Side-chain variants of a minibinder against the ribonuclease P protein

The protein component of ribonuclease P from Actinomycetes poses an awkward chemical problem. The site is crowded with flexible, positively charged arginines and lysines, with nonpolar side chains scattered among them, so a binder has to accommodate both kinds of chemistry at close quarters.

Target sequence: MLPTDNRLRRREDFATAVRRGRRAGRPLLVVHLRSGSTDPHASGESAPPTRAGFVVSKAVGGAVVRNRVKRRLRHLMRERLSELPPGSLVVVRALPGAGDADHAQLARDLDAALQRLQGRGAR

Starting minibinder, 65 residues: NENEPLTPAEREAKLAEMERIGDKQLPIHAEVNEESGDEDAYFRDPEFNALDRRFVALYRRVYGR

Folding the sequences together gives this model.
Amino acid sequence: MLPTDNRLRRREDFATAVRRGRRAGRPLLVVHLRSGSTDPHASGESAPPTRAGFVVSKAVGGAVVRNRVKRRLRHLMRERLSELPPGSLVVVRALPGAGDADHAQLARDLDAALQRLQGRGAR
Amino acid sequence: NENEPLTPAEREAKLAEMERIGDKQLPIHAEVNEESGDEDAYFRDPEFNALDRRFVALYRRVYGR
């Protein structure tokens, strides 16, 4: 479960992540990321926490399957929040294949998407 | 022609269309769920569902499922 301060729920925040963020698509999921600031001067006031929201495709399955996929993605994302700059906005969209995926497959796709969006492979 | 393999250009075009559709779906999801307080409300939205049918058809063509 994500802490309350890390939950992305507002329509404007979703729109910001999509319109002003970057996107990385993988077979099981898509990640939208609007990175927060890493500049110490830009965070002179307390920076807002990173927030994550989750959208599950209808084709993932019935309600039980969709809730399971959502829980797994929340858990995986919670473990990765510290990797993102403060104030980041993240939307993770589960694609149809996520309903049949195991935990390791979801983790690999999430990590690959986040790595691409942060430029980790470029180092 | 669902049995014919996609060319790289066809695959790229379908992935781009999926991205455009998904970008339209996310604001609808957020608005409908925020208004109702029900995180499943977007499943009843006609515009979301029409977009989702197109998205899923493209997904299946690209990924085979």

The structures and binding effects described here all come from computational prediction, and none has been measured.

The binder's first helix lays Leu26 against target Val18, His32, Val55 and Val91. A loop then passes target Lys58, Arg66 and Lys70, and the second helix sets Phe55 against target Arg93 and Leu95. Mutations always refer to the binder, and each design is made from and compared with the running best, initially the starting sequence.

1. E39D with Y63L is predicted to bind worse. In the running best, Glu39 in the loop forms a salt bridge with target Lys70, and Tyr63 in the second helix rests on target Pro27. Neither replacement can be placed reliably. The shorter acid, the loss of the ring or both could be responsible.

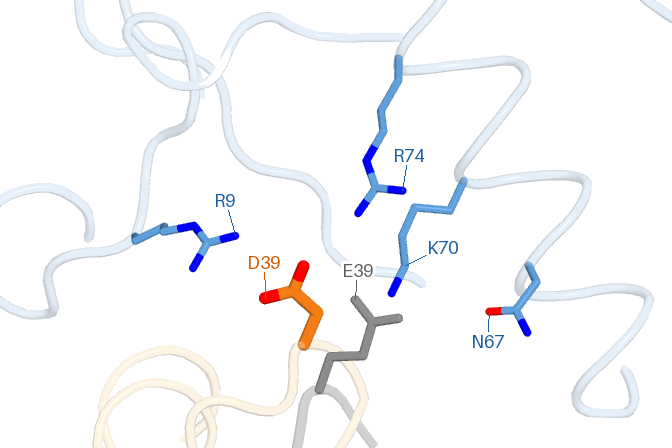
E39D beside target Arg9, Asn67, Lys70 and Arg74, with the old side chain gray, the new one orange and target residues blue. Only one of the repeated predictions is pictured each time, with dashes for its possible hydrogen bonds; the text counts only contacts that most of the models share.

2. Y63H scores below the running best. The smaller, more polar histidine does not keep the tyrosine's contact with target Pro27. Elsewhere, binder Glu34 and Tyr59 lose hydrogen bonds to the target backbone, while Phe48 and Asp52 gain contacts. Tyrosine's broad ring probably makes the better cover for the proline.

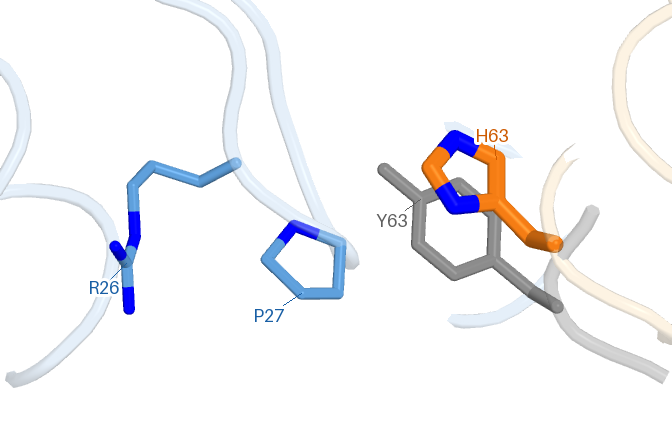
Y63H with target Arg26 and Pro27.

3. H29M with N49D leaves the prediction about unchanged. Met29 in the first helix keeps the histidine's contact with target Val55 and adds Phe14. In the second helix, Asp49 forms a salt bridge with target Lys58, which the asparagine only grazes, but binder Asp52 loses its bridge to target Arg93. Gains and losses may cancel, and neither mutation is kept.

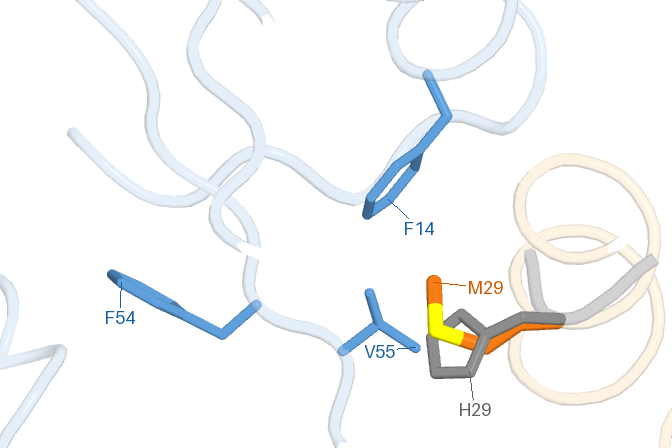
H29M with target Phe14, Phe54 and Val55.

4. The predicted effect of Q25W is negative. Gln25, in the first helix, hydrogen-bonds to target Arg93, whereas the tryptophan has no trustworthy position. An indole is much bulkier and lacks the amide oxygen that can accept a bond from arginine, and either difference might matter.

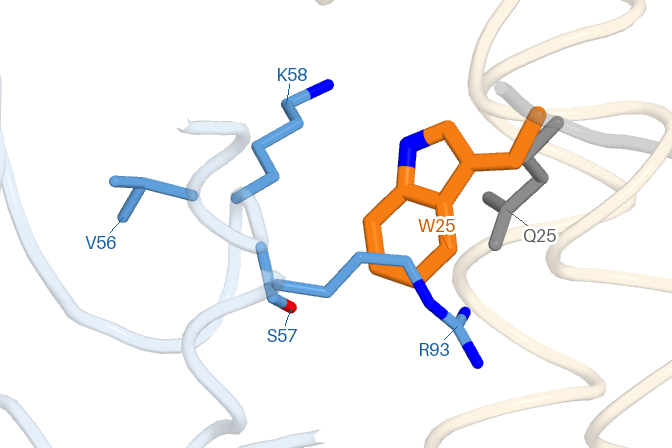
Q25W near target Val56, Ser57, Lys58 and Arg93.

5. P27Y with D52F comes out behind in the prediction. Binder Pro27, in the first helix, has no lasting contact, while Tyr27 lies on target Ala15, Val18 and Arg19 and hydrogen-bonds to that arginine. Phe52 trades the aspartate's salt bridge with target Arg93 for packing against Lys58 and Ala59, and binder Val56 loses touch with that alanine. The lost bridge is a plausible cost, but the two mutations cannot be judged separately.

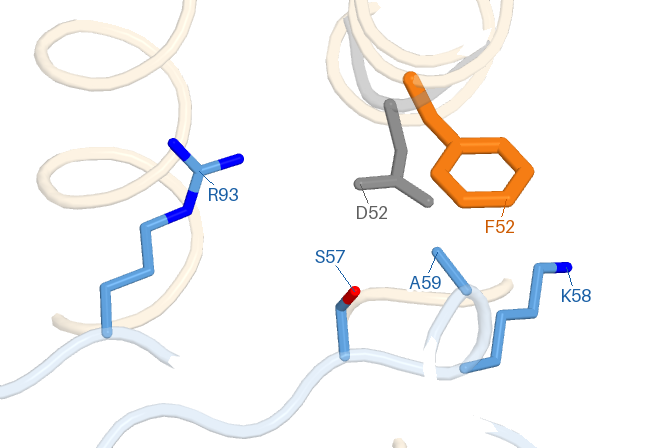
D52F among target Ser57, Lys58, Ala59 and Arg93.

6. G22Q with E39W is predicted to be harmful. Gly22 in the first helix just brushes target Arg93, and Glu39 pairs with target Lys70. The new arrangement is too uncertain to read. Glutamine may crowd the space beside the glycine, or tryptophan may be a poor substitute for an acid on this basic surface.

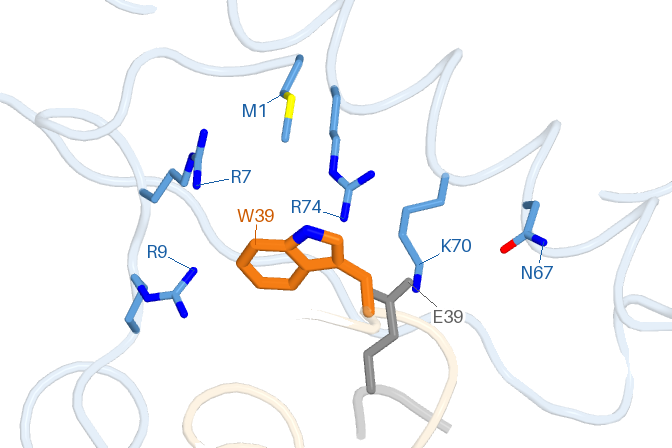
E39W with nearby target residues, including Arg9, Asn67, Lys70 and Arg74.

7. Y59K is predicted to bind far worse. Tyr59, in the second helix, lies against target Leu95 and Pro96 and hydrogen-bonds to the backbone of target Pro27 and Gly97. No dependable placement emerges for lysine. The large loss suggests that the tyrosine is an anchor, with a rigid ring and polar tip that a flexible cation cannot replace.

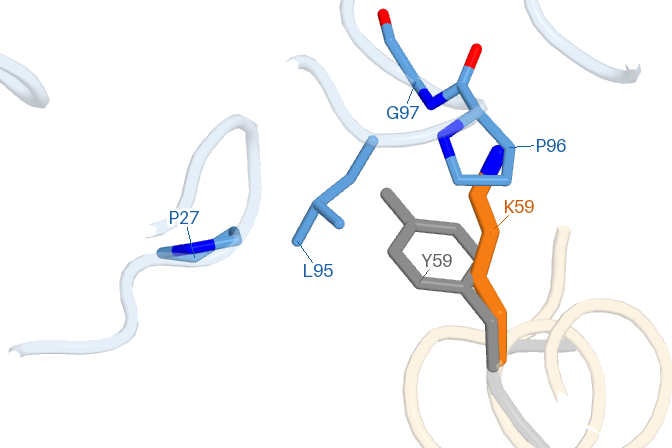
Y59K, laid onto the earlier design's pose, with target Pro27, Leu95, Pro96 and Gly97.

8. A30F scores level with the running best. At this first-helix position, phenylalanine touches target Arg11 and Phe14 just as alanine does, and the backbone of binder Gly22 gains a hydrogen bond to target Arg93. There seems to be room for a ring but little reward, so alanine stays.

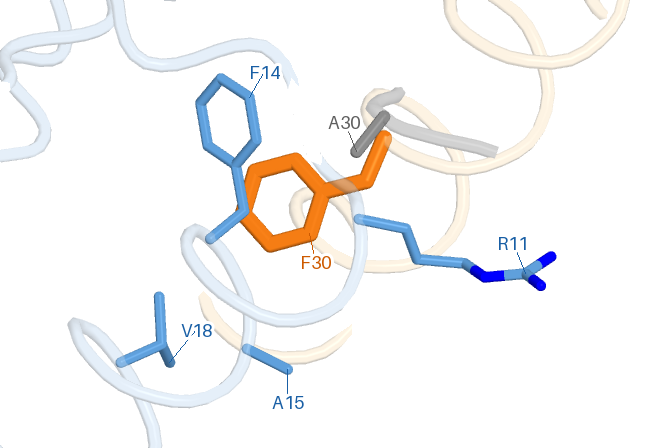
A30F facing target Arg11, Phe14, Ala15 and Val18.

9. R65K is predicted to be harmless, though without benefit. The binder's terminal arginine forms a salt bridge with target Asp100, which lysine scarcely reaches. An ion pair at a presumably mobile chain end appears to be worth little.

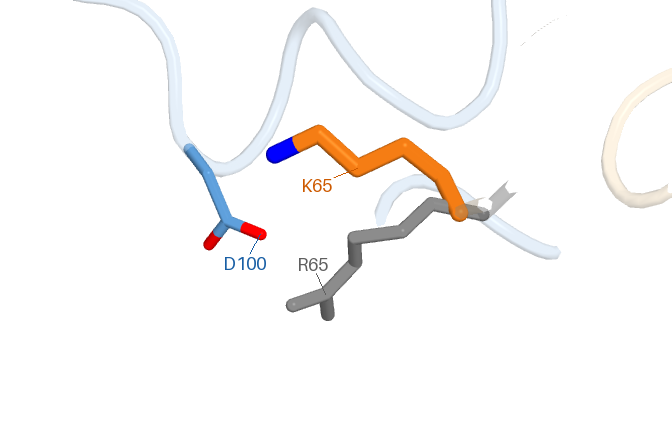
R65K beside target Asp100.

10. E34I makes no appreciable difference to predicted binding. Glu34, late in the first helix, hydrogen-bonds to the backbone of target Arg11. Isoleucine instead lies along target Arg9, Arg10 and Arg11. Arginines have hydrocarbon stems, and packing against them may repay the lost bond.

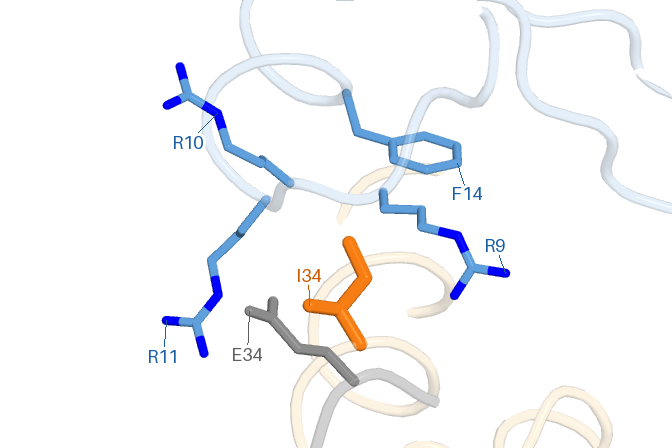
E34I with target Arg9, Arg10, Arg11 and Phe14.

11. F43E comes out about even in the prediction. The loop phenylalanine rests against target Lys58 and Arg66. Glutamate keeps the contact with that lysine, hydrogen-bonds to it through its own backbone and forms a salt bridge with the arginine. Charge pairing seems to do as well as aromatic packing here, and Phe43 remains.

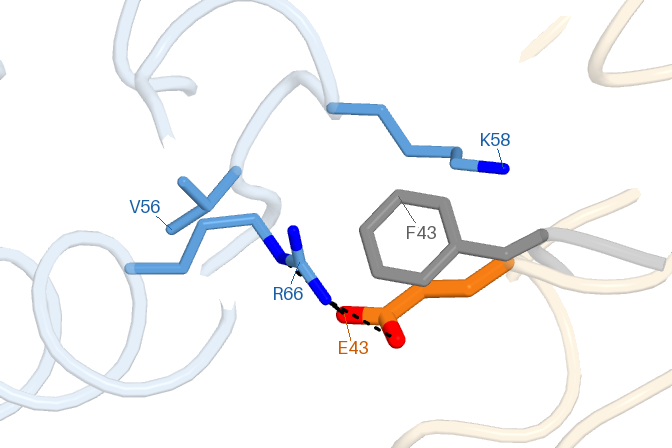
F43E near target Val56, Lys58 and Arg66.

12. The predicted effect of Y42I is neutral. Tyr42 in the loop hydrogen-bonds to the backbone of target Val56, while isoleucine makes no persistent contact. That bond apparently contributes little, perhaps because water satisfies the backbone about as well. The starting sequence is still the running best.

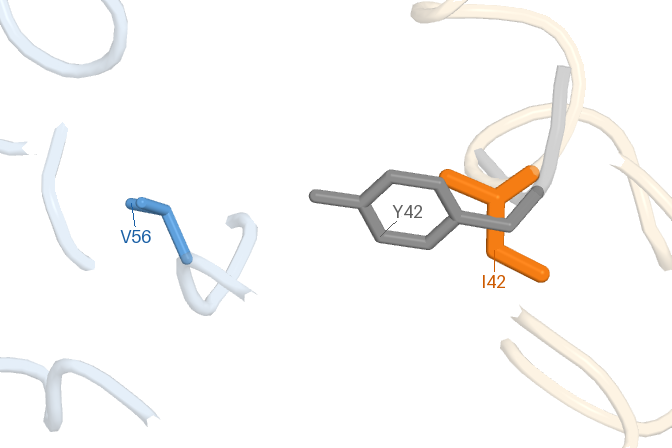
Y42I beside target Val56.

13. N33F is predicted to bind far better and becomes the running best. Asn33, in the first helix, has no stable partner on the target, whereas phenylalanine settles against target Arg9 and Phe14. Binder Asp52 also gains a hydrogen bond to the backbone of target Lys58. The likely reason for the gain is that the ring covers aromatic and arginine surface without sacrificing an existing contact.

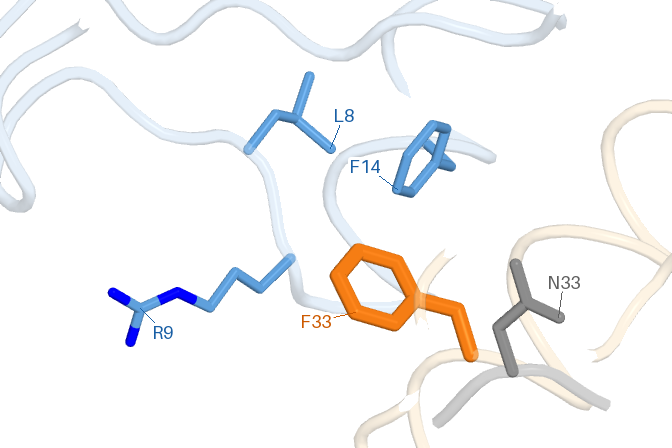
N33F with target Leu8, Arg9 and Phe14.

14. P27L scores above the running best and is carried forward with Phe33. Leucine reaches target Ala15, Val18 and Arg19, which proline does not engage, and it should also suit a helix better. Other contacts shift, including the loss of the bridge from binder Glu39 to target Lys70. Tyrosine reaches the same patch in design 5, but alongside D52F, so that result does not tell us whether a ring would serve here.

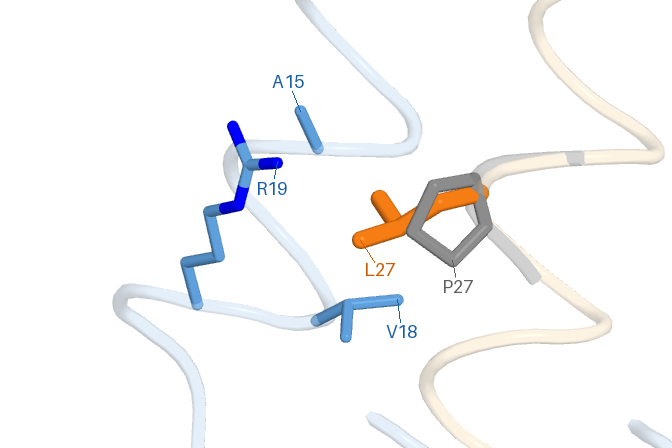
P27L facing target Ala15, Val18 and Arg19.

15. D23N with Y42H comes out ahead in the prediction, and both mutations are kept. Asn23 in the first helix still touches target Val18 but gives up the aspartate's salt bridge with target Arg23, and binder Glu19 loses its bridge to that arginine too. His42 retains the hydrogen bond to the backbone of target Val56 while shedding the tyrosine's contact with Val55. Binder Glu39 regains its bridge to target Lys70. These contacts do not readily explain the gain, and neither mutation can be credited alone.

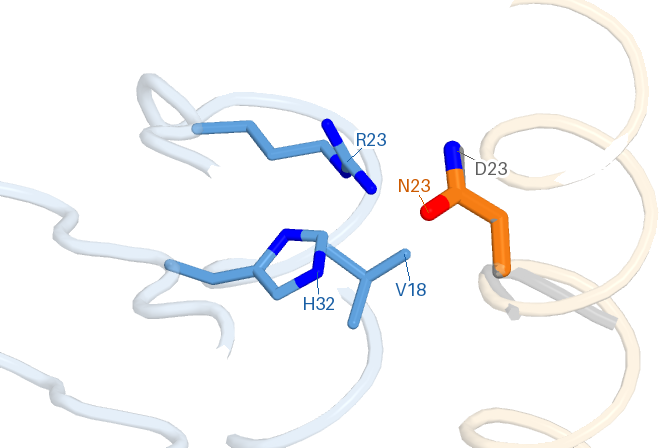
D23N with target Val18, Arg23 and His32.

16. E31R is predicted to bind about as well as the running best. Glu31 in the first helix lies against target Arg11 and forms a salt bridge with it. Arginine keeps the packing but brings like charges together. Tolerance of this reversal suggests that the charge matters little, and Glu31 stays.

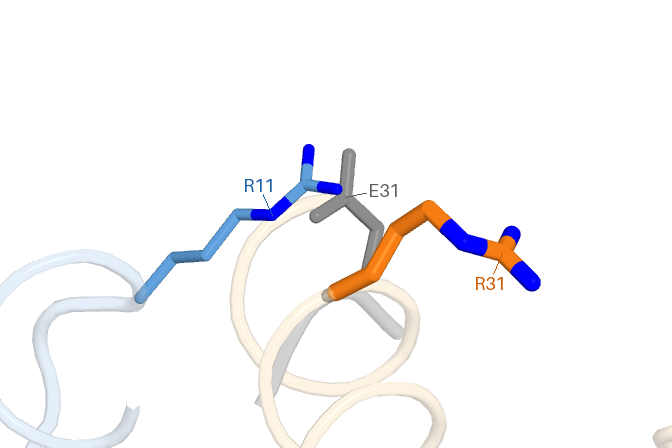
E31R beside target Arg11.

17. With I21L, predicted binding is essentially unchanged. Neither side chain at this first-helix position holds a contact with the target, so exchanging one isomer for the other presumably leaves the interface alone.

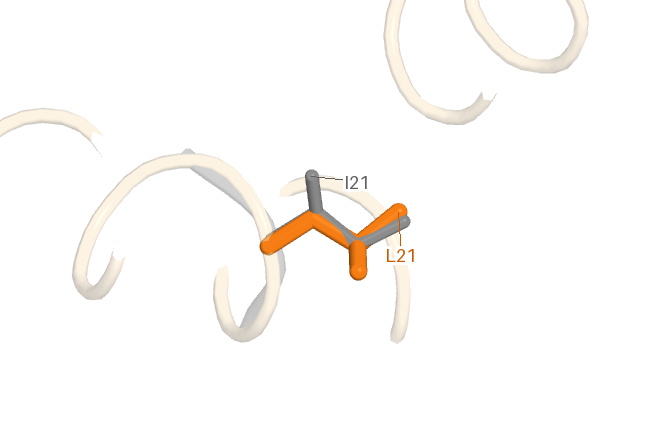
I21L, with no target residue close enough to be drawn.

18. E34D scores on a par with the running best and is not kept. Aspartate preserves the packing and backbone hydrogen bond with target Arg11, adds a salt bridge to it and touches target Arg10. As with isoleucine at this position, new contacts bring no predicted advantage.

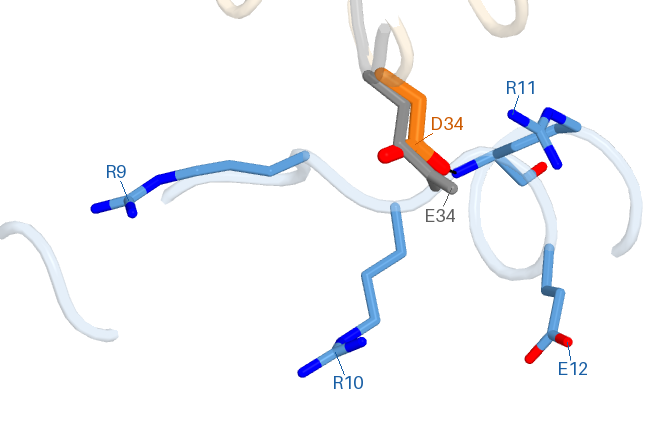
E34D among target Arg9, Arg10, Arg11 and Glu12.

19. D40S with Y59W has a negative predicted effect. Serine removes the salt bridge from loop residue Asp40 to target Lys70. Tryptophan packs against target Leu95, Pro96 and Gly97 and keeps the hydrogen bond to the backbone of target Pro27, but loses the one to Gly97. Either loss could account for the result.

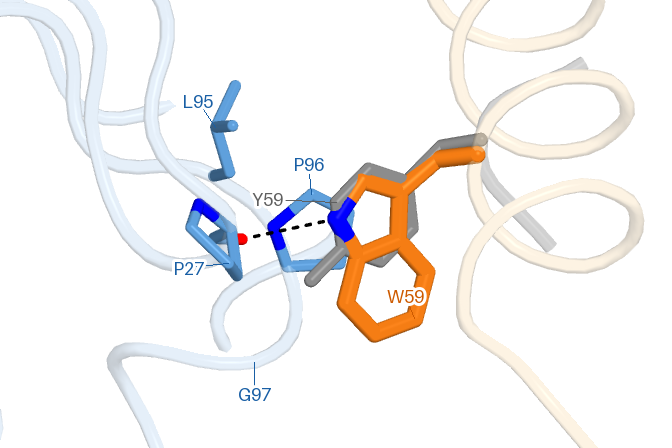
Y59W with target Pro27, Leu95, Pro96 and Gly97.

The best overall is design 15, which carries D23N, P27L, N33F and Y42H. It is predicted to bind far better than the start, and its interface is modelled with confidence.

Final sequence: NENEPLTPAEREAKLAEMERIGNKQLLIHAEVFEESGDEDAHFRDPEFNALDRRFVALYRRVYGR

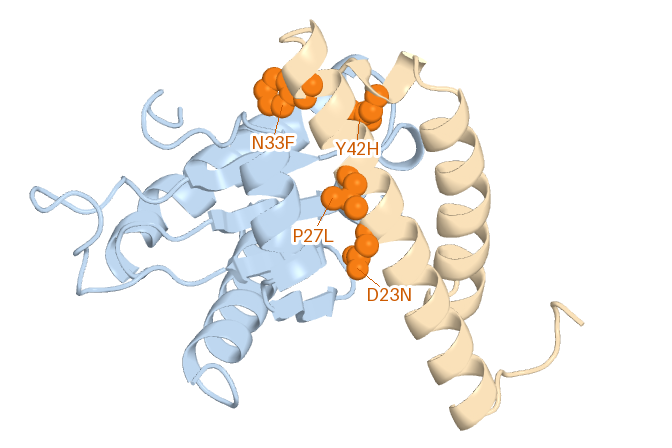
The whole final complex, with the target pale blue, the binder pale orange and the side chains that differ from the start as orange spheres.

For this target, the predictions favor a first helix with a broad nonpolar face: phenylalanine at 33 against target Arg9 and Phe14, and leucine at 27 against target Ala15, Val18 and Arg19. Binder Leu26 sits centrally, though it is never varied. On the second helix they favor tyrosine at 59, which combines packing with hydrogen bonds to the target backbone, and tyrosine at 63 over target Pro27.

Among the polar positions, they favor binder Gln25 facing target Arg93, and Asn23 and His42 taken as a pair. Acids at binder 39 and 40 near target Lys70, and at 52 near target Arg93, look worth keeping, although the evidence comes only from double mutations. Binder positions 30, 31, 34, 43 and 65 tolerate the alternatives tried, and extra salt bridges bring no clear predicted gain despite the target's positive charge. The predictions argue against lysine at 59, histidine at 63 and tryptophan at 25 and, less firmly, against bulky aromatics in place of the acids at 39 and 52.